A tyrosine on a β-strand sits at the heart of this site, flanked by nonpolar side chains and charged loops. The target is a carboxypeptidase-like regulatory domain-containing protein from Pontibacter, possibly just one domain of it, and the binder is a nanobody. Every structure here is predicted, and every verdict on binding is computed from those structures rather than measured.

Target sequence: MILIFCSSTNSFGQNKIISGRIIDEHLNPLADAVIQTLDSTYAARADKDGYYVLKVPEETKRIKAWAVGMETETFNLSNNCEFNLILFDNIIAEFETKAEHQERYKNRKRELPRLCKEAINKGIIDKNKPCS

Starting nanobody: QVQLQESGGGLVQAGGSLRLSCAASGITISDTVLAWYRQTPGKQRERIAIIRDDGSTNYVDSVKGRFTISRDDAKNTMYLQMNSLIPEDTAVYYCNLYLVGPRGITSFWGRGTQVTVSS

The predicted pose of the binder on its target:
């Protein structure tokens, strides 16, 4: 007879907590934004101030974030445990194709380094910080 | 009924120190993630310090080196030691507890305590 064990506890022995803030391109907090692993096994919602806390496997390298009305985006977590991010509005232009939408979104993302620097300078987010 | 109660706020001169306490009841803080937020009127509320269940911490740059978050699981209490206070630290300070479970995170909040730093 084979017992059904809670043997999967081994898979949770190497987890880490990441935390940070999720804001939009106007530097406003994104309440209820979701940050998750790519397979959606680990997920958390940002609070009304845009802050989240998420438990993920220690080897996690990429994170997906999304919110209602925003473009869904995947980010490289690298070795950060403080991880702050910006989502762009999902703006649909009349009569554009899916490919045209993605090209326009790609062009808008070229502003991301400037937006991150502005948000840091205004004290809205901090620089991402490594796990200690 | 989970409750978080802040204490230790008050009026202090610039350069001074305060220690805030956050006592939890109805929940054990072991294996939780704890944080301090503050809000100045007219500004967004910000999370200024976080301490994880393994004891690791993160601080926003504006308080790093001056503020220390700590936890005493035996007393079911979190602390914020605030040194070298400046008038810009004037705010309502809130404690926050994240209960990290397999199905997600539940958050509990204190009612806040006022800290006022005079010049």
């Amino acid at each position: 007879m084979i017992l059904i064990f809670c043997s999967s506890t081994n898979s949770f022995g190497q987890n880490k907590i990441i935390s940070g803030r999720i804001i939009d391109e106007h530097l406003n907090p994104l309440a209820d934004a979701v940050i998750q692993t790519l397979d959606s096994t680990y997920a958390a919602r940002a609070d009304k101030d845009g802050y989240y806390v998420l438990k993920v496997p220690e080897e996690t390298k990429r994170i997906k974030a999304w919110a209602v009305g925003m473009e869904t985006e995947t980010f490289n977590l690298s070795n950060n445990c403080e991880f702050n991010l910006i989502l762009f509005d999902n703006i649909i232009a009349e009569f554009e194709t899916k490919a045209e939408h993605q090209e326009r979104y790609k062009n808008r993302k070229r502003e991301l380094p400037r937006l991150c620097k502005e948000a840091i300078n205004k004290g809205i987010i901090d620089k991402n910080k490594p796990c200690s | 009924q989970v409750q978080l109660q802040e204490s230790g706020g008050g009026l202090v001169q610039a350069g001074g120190s305060l220690r805030l306490s956050c006592a939890a009841s109805g929940i054990t803080i072991s294996d939780t993630v704890l944080a301090w937020y503050r809000q100045t009127p007219g500004k967004q509320r910000e999370r200024i310090a976080i301490i994880r269940d393994d004891g690791s911490t993160n601080y926003v740059d504006s308080v790093k080196g001056r503020f220390t978050i700590s936890r005493d699981d035996a007393k079911n209490t979190m602390y914020l030691q605030m040194n070298s206070l400046i008038p810009e630290d004037t705010a309502v300070y809130y404690c926050n507890l994240y209960l990290v479970g397999p199905r997600g995170i539940t958050s509990f909040w204190g009612r806040g305590t006022q800290v006022t730093v005079s010049s």

Numbering runs sequentially along each chain, not by an antibody scheme. That tyrosine, target Y51, meets binder framework residues Y37 and R47. Each variant carries replacements in the binder and is compared with the template, the best design so far.

Problem: Would you expect R52E with N58K to help this binder engage the target?

Solution: No, the pair should hinder engagement greatly, and no reliable complex is predicted. In CDR2, R52 rests on target I17 and hydrogen-bonds to its backbone and to S19, while N58 only grazes target E82 and K129. Glutamate cannot donate those bonds, a plausible cause, though N58K may contribute.

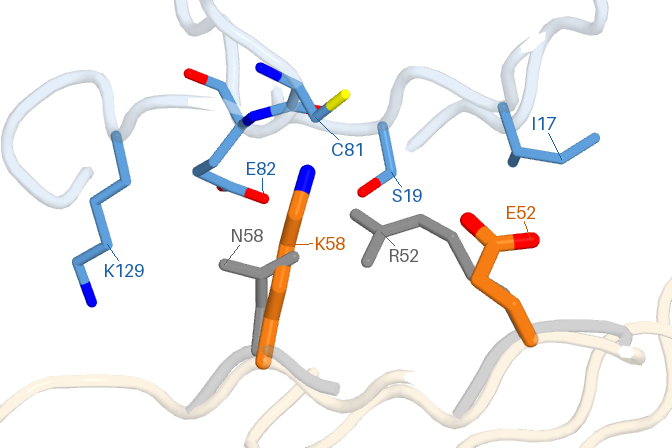
R52E and N58K laid onto the template's pose near target I17, S19, E82 and K129, with old side chains gray, new ones orange and target residues blue. In every panel, a dashed line is a polar contact in that particular model; some don't hold up in repeat predictions, and the text doesn't count them.

Problem: If V33L and S56N went into the binder, would the complex be more or less stable?

Solution: Much less stable, by prediction, with no dependable pose. V33 in CDR1 nestles against target I17 and V53, whereas S56 in CDR2 just brushes target S132. Leucine may crowd the nonpolar patch, but the two effects cannot be separated.

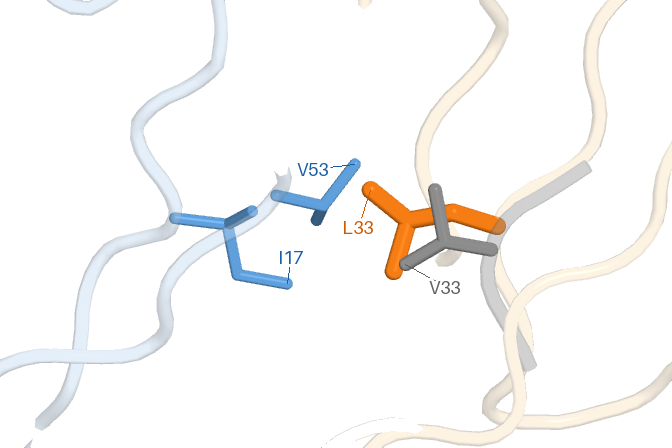
V33L beside target I17 and V53.

Problem: Does I50L with Y98R reduce predicted binding?

Solution: Yes, sharply, and the binder cannot be placed with confidence. I50 in CDR2 has little target contact, but Y98 in CDR3 lies against target V53. A charged arginine probably suits that valine poorly, although I50L could share the blame.

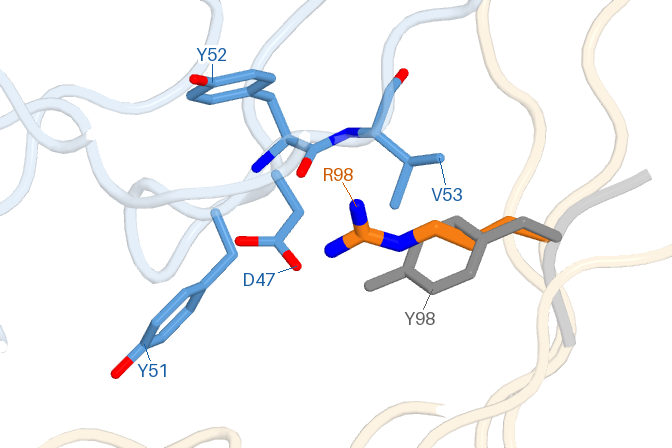
Y98R laid onto the template's pose near target D47, Y51, Y52 and V53.

Problem: Do L34P and P102R render the binder less effective in the model?

Solution: No, far more effective, and this variant becomes the template. Position 34 in CDR1 makes no lasting target contact before or after. In CDR3, P102 makes none either, but R102 lies against target T41 and Y42 and hydrogen-bonds backbone to backbone with A43. Binder R103 also gains a bond to the target S40 backbone, while binder V60 and D61 lose contacts with target D126 and K129. Replacing proline frees a backbone NH and may let CDR3 settle, though L34P could help indirectly.

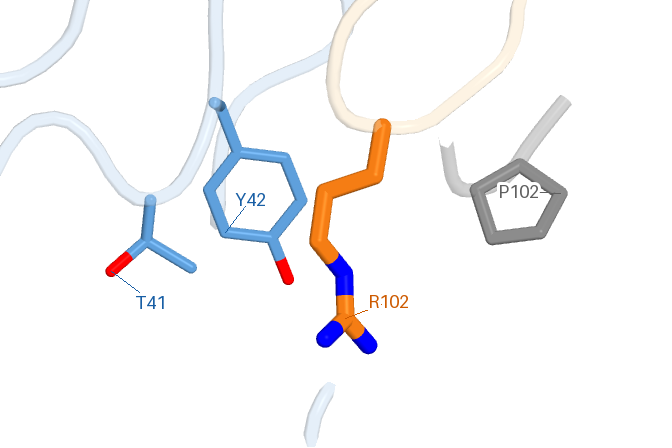
P102R beside target T41 and Y42.

Problem: Would you expect D54N with R102N to help engagement?

Solution: No, predicted engagement seems unaffected, so the template stays. Position 54 in CDR2 remains marginal. N102 gives up target T41 but keeps Y42 and the A43 backbone bond, and it hydrogen-bonds to target K55 as binder V100 loses its own bond there. Arginine's charge appears dispensable at 102.

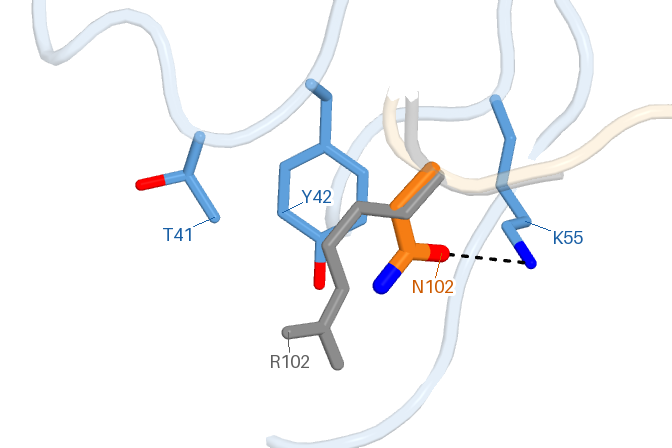
R102N beside target T41, Y42 and K55.

Problem: With R102W, would the complex be more or less stable?

Solution: Much less stable in the model. W102 only grazes target T41, losing Y42 and the A43 backbone bond. Binder V100 also loses target V53 and K55, and binder G104 its bond to A43. The bulky, rigid ring probably dislodges the loop.

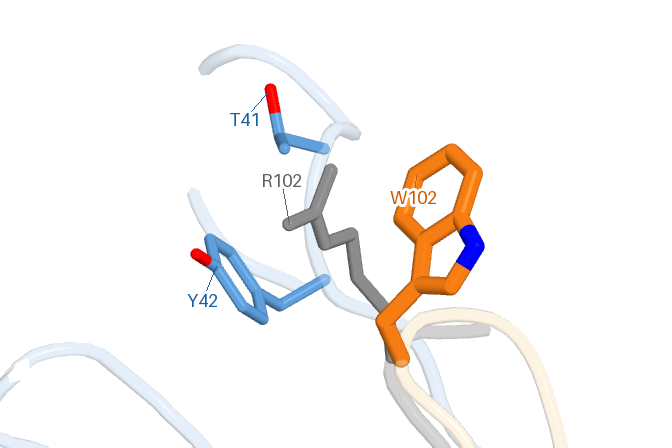
R102W beside target T41 and Y42.

Problem: Does D53T with S56G reduce predicted binding?

Solution: Yes, severely, leaving no trustworthy pose. In the template, binder D53 leans on target I17 and S56 on target S132. Either replacement might disturb those contacts or the shape of CDR2.

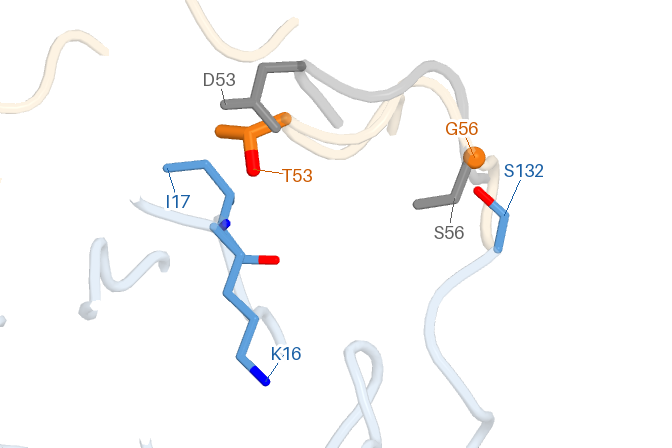
D53T and S56G laid onto the template's pose near target K16, I17 and S132.

Problem: Do R102K and R103I render the binder less effective?

Solution: No, it is predicted to be about equally effective, and the template stays. K102 keeps target Y42 and the A43 backbone bond. I103 trades arginine's bond to target S40 for contact with T41 and Y42, which may compensate.

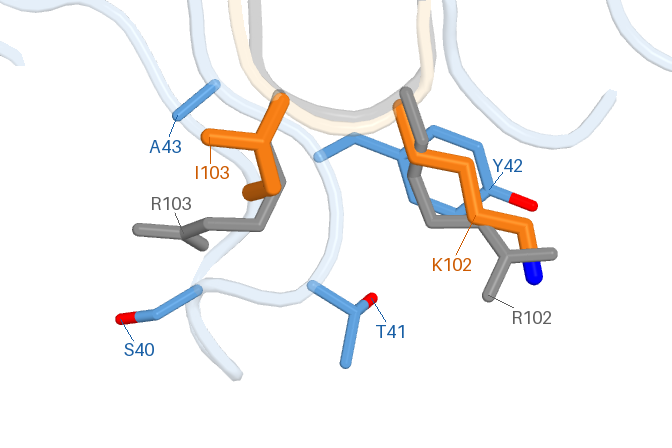
R102K and R103I beside target S40, T41, Y42 and A43.

Problem: Would you expect R52K with V100E to help engagement?

Solution: No, they should hinder it greatly. The template's R52 contacts target I17, S19 and C81 and forms a salt bridge with E82, all of which K52 merely skims. In CDR3, V100 sits against target I17, V53 and K55, while E100 offers only a salt bridge to K55. That ion pair may be poor compensation for lost nonpolar contact.

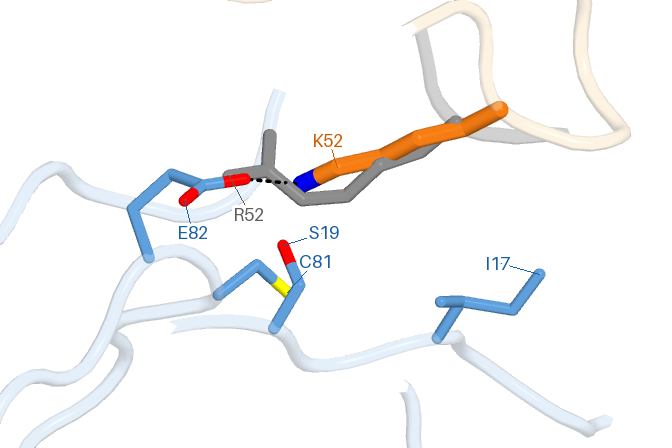
R52K beside target I17, S19, C81 and E82.

Problem: With I50V and R103L, would the complex be more or less stable?

Solution: Less stable, by prediction. V50 loses a faint contact with target V53. L103 gives up the bond to target S40 and rests on T41 without reaching Y42 as isoleucine does. Either loss could matter.

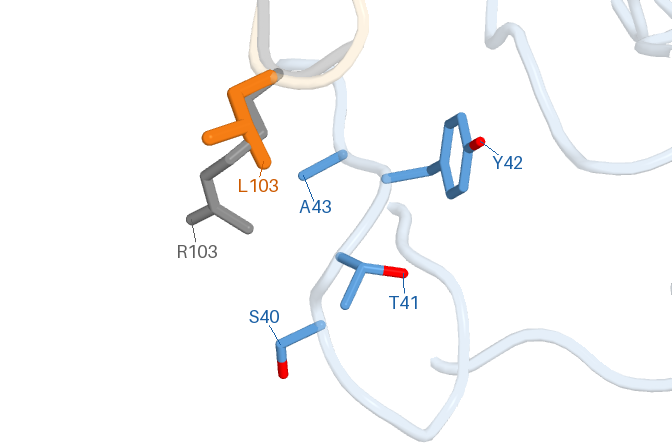
R103L beside target S40, T41, Y42 and A43.

Problem: Does Y59F with R103Y reduce predicted binding?

Solution: Yes, it does. In CDR2, Y59 only brushes target D126 and K129, whereas F59 makes a backbone hydrogen bond to K129, and binder D61 engages both. Y103, however, exchanges the target S40 bond for contact with T41, which may outweigh those gains.

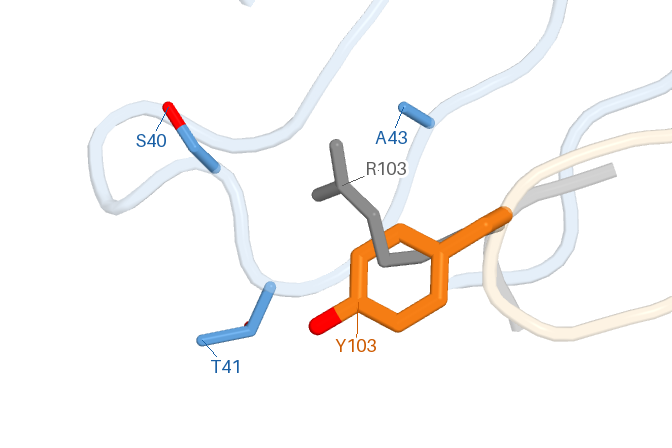
R103Y beside target S40, T41 and A43.

Problem: Does R103I alone render the binder less effective?

Solution: No, it is about equally effective in the model, and is not carried forward. Isoleucine again covers target T41 and Y42, apparently a fair exchange for the S40 hydrogen bond.

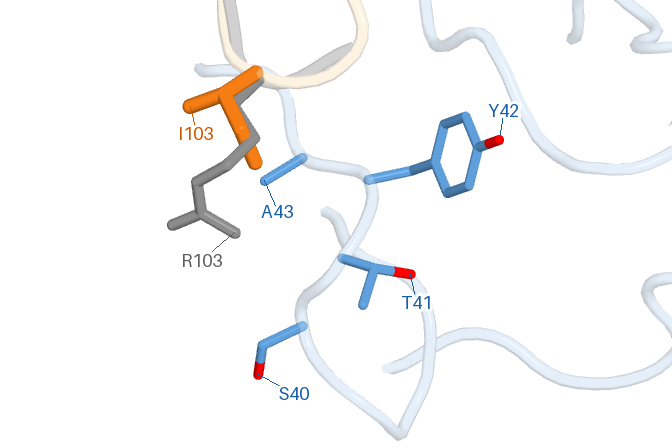
R103I beside target S40, T41, Y42 and A43.

Problem: Would you expect G101E with R103N to help engagement?

Solution: No, they should hinder it. E101 in CDR3 loses glycine's slight contact with target K55. N103 loses the target S40 bond and only skims T41 and A43. Asparagine may be too short, or the loop may need glycine's flexibility.

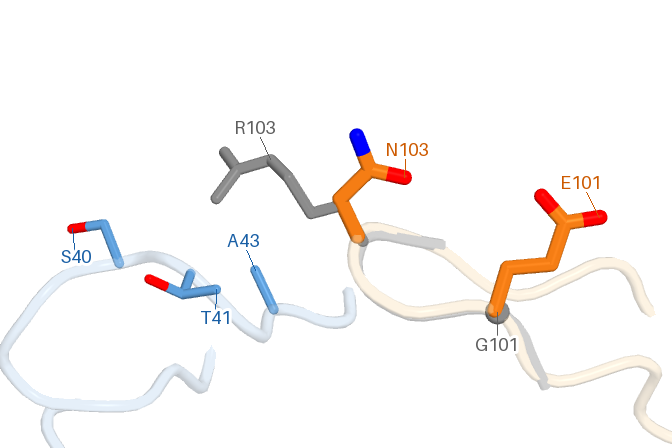
G101E and R103N near target S40, T41 and A43.

Problem: With Y59T, would the complex be more or less stable?

Solution: More stable, by prediction, making this the template. Tyrosine's glancing contacts give way to a backbone bond with target K129. Binder D61 engages target D126 and forms a salt bridge with K129, while binder V33 loses target V53. The F59 variant makes the same gains, so they are not unique to threonine, whose preference for β-strands may also help.

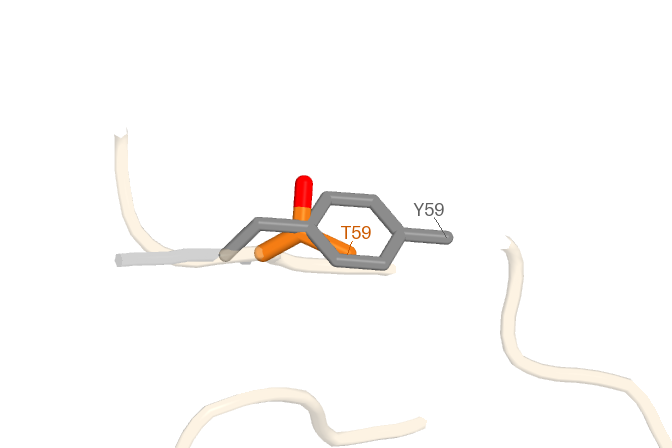
Y59T, with no target residue close enough to be drawn.

Problem: Does Y98M with I105T reduce predicted binding?

Solution: No, it increases it, and both replacements enter the template. M98 lies against target V53 as tyrosine does. In CDR3, T105 still grazes target V53 but no longer target R45, and binder V33 loses target I17. Flexible methionine may fit better, but the contacts do not explain the gain or assign it to either replacement.

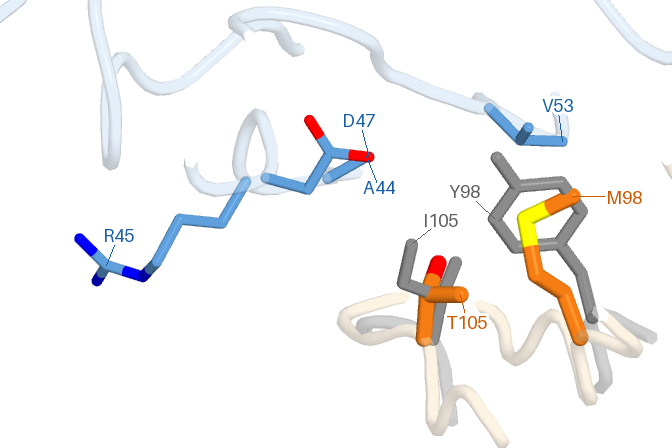
Y98M and I105T near target A44, R45, D47 and V53.

Problem: Do M98N and V100L render the binder less effective?

Solution: Yes, far less effective in the model. N98 scarcely reaches target V53. L100 keeps target I17 and V53 and leans on K55, but loses valine's backbone bond to it. A short, polar residue at 98 probably leaves the nonpolar patch poorly covered, though leucine may also shift the loop.

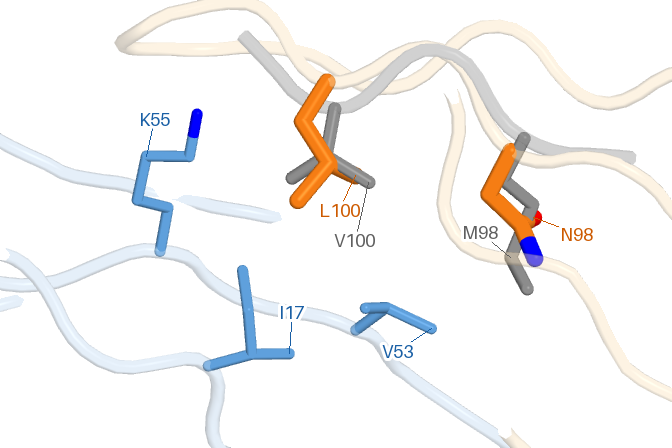
M98N and V100L beside target I17, V53 and K55.

Problem: Would you expect T59I to help engagement?

Solution: No, predicted engagement seems unaffected, and T59 stays. Isoleucine, also β-branched, keeps the backbone bond to target K129, so threonine's hydroxyl appears unnecessary.

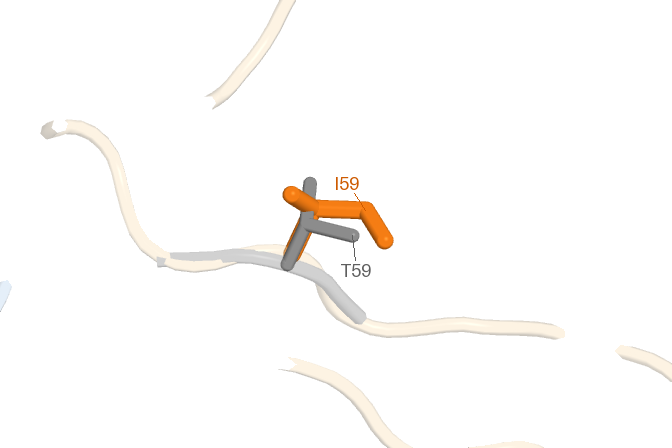
T59I, with no target residue close enough to be drawn.

Problem: With R52K alone, would the complex be more or less stable?

Solution: About equally stable, by prediction, so R52 stays. Lysine preserves contact with target I17 and the E82 salt bridge, and hydrogen-bonds to the C81 backbone. This points to V100E as the main liability in the earlier pairing, although the template has changed since.

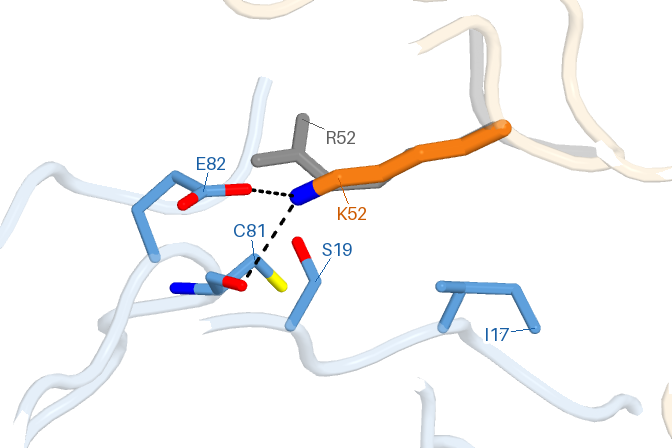
R52K beside target I17, S19, C81 and E82.

The best design carries L34P, Y59T, Y98M, P102R and I105T. Its interface is modelled with confidence, and its predicted binding is far better than that of the starting nanobody.

Final nanobody: QVQLQESGGGLVQAGGSLRLSCAASGITISDTVPAWYRQTPGKQRERIAIIRDDGSTNTVDSVKGRFTISRDDAKNTMYLQMNSLIPEDTAVYYCNLMLVGRRGTTSFWGRGTQVTVSS

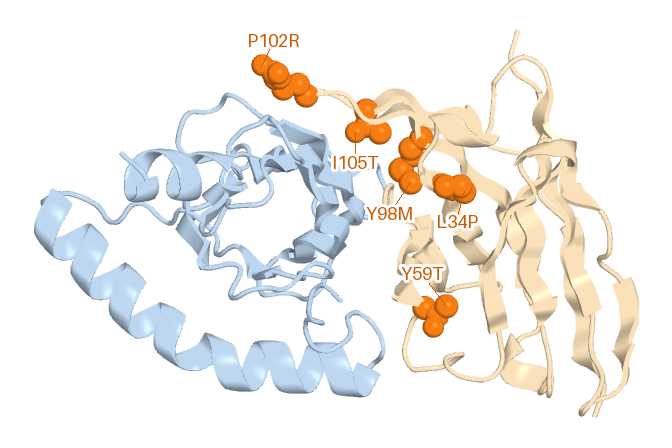
The whole final complex, with the target pale blue, the binder pale orange and side chains that differ from the start as orange spheres.

The predictions favor a binder that covers target I17 and V53 with nonpolar side chains, here M98 and V100, and places arginine or lysine at 52 near target E82. Binder 102 needs a backbone bond to target A43, which arginine, lysine and asparagine all support. Binder 103 does best with arginine reaching target S40 or isoleucine covering T41 and Y42. Threonine or isoleucine suits binder 59, beside D61 and its salt bridge to target K129.

The framework supplies further contacts, never varied here: binder Y37 and R47 hold target Y51, binder Q44 bonds to target R21, and binder R45 pairs with target D49. The clearest thing to avoid is tryptophan at 102. On the weaker evidence of paired replacements, the predictions also disfavor glutamate at 52 or 100, arginine or asparagine at 98, and leucine at 33.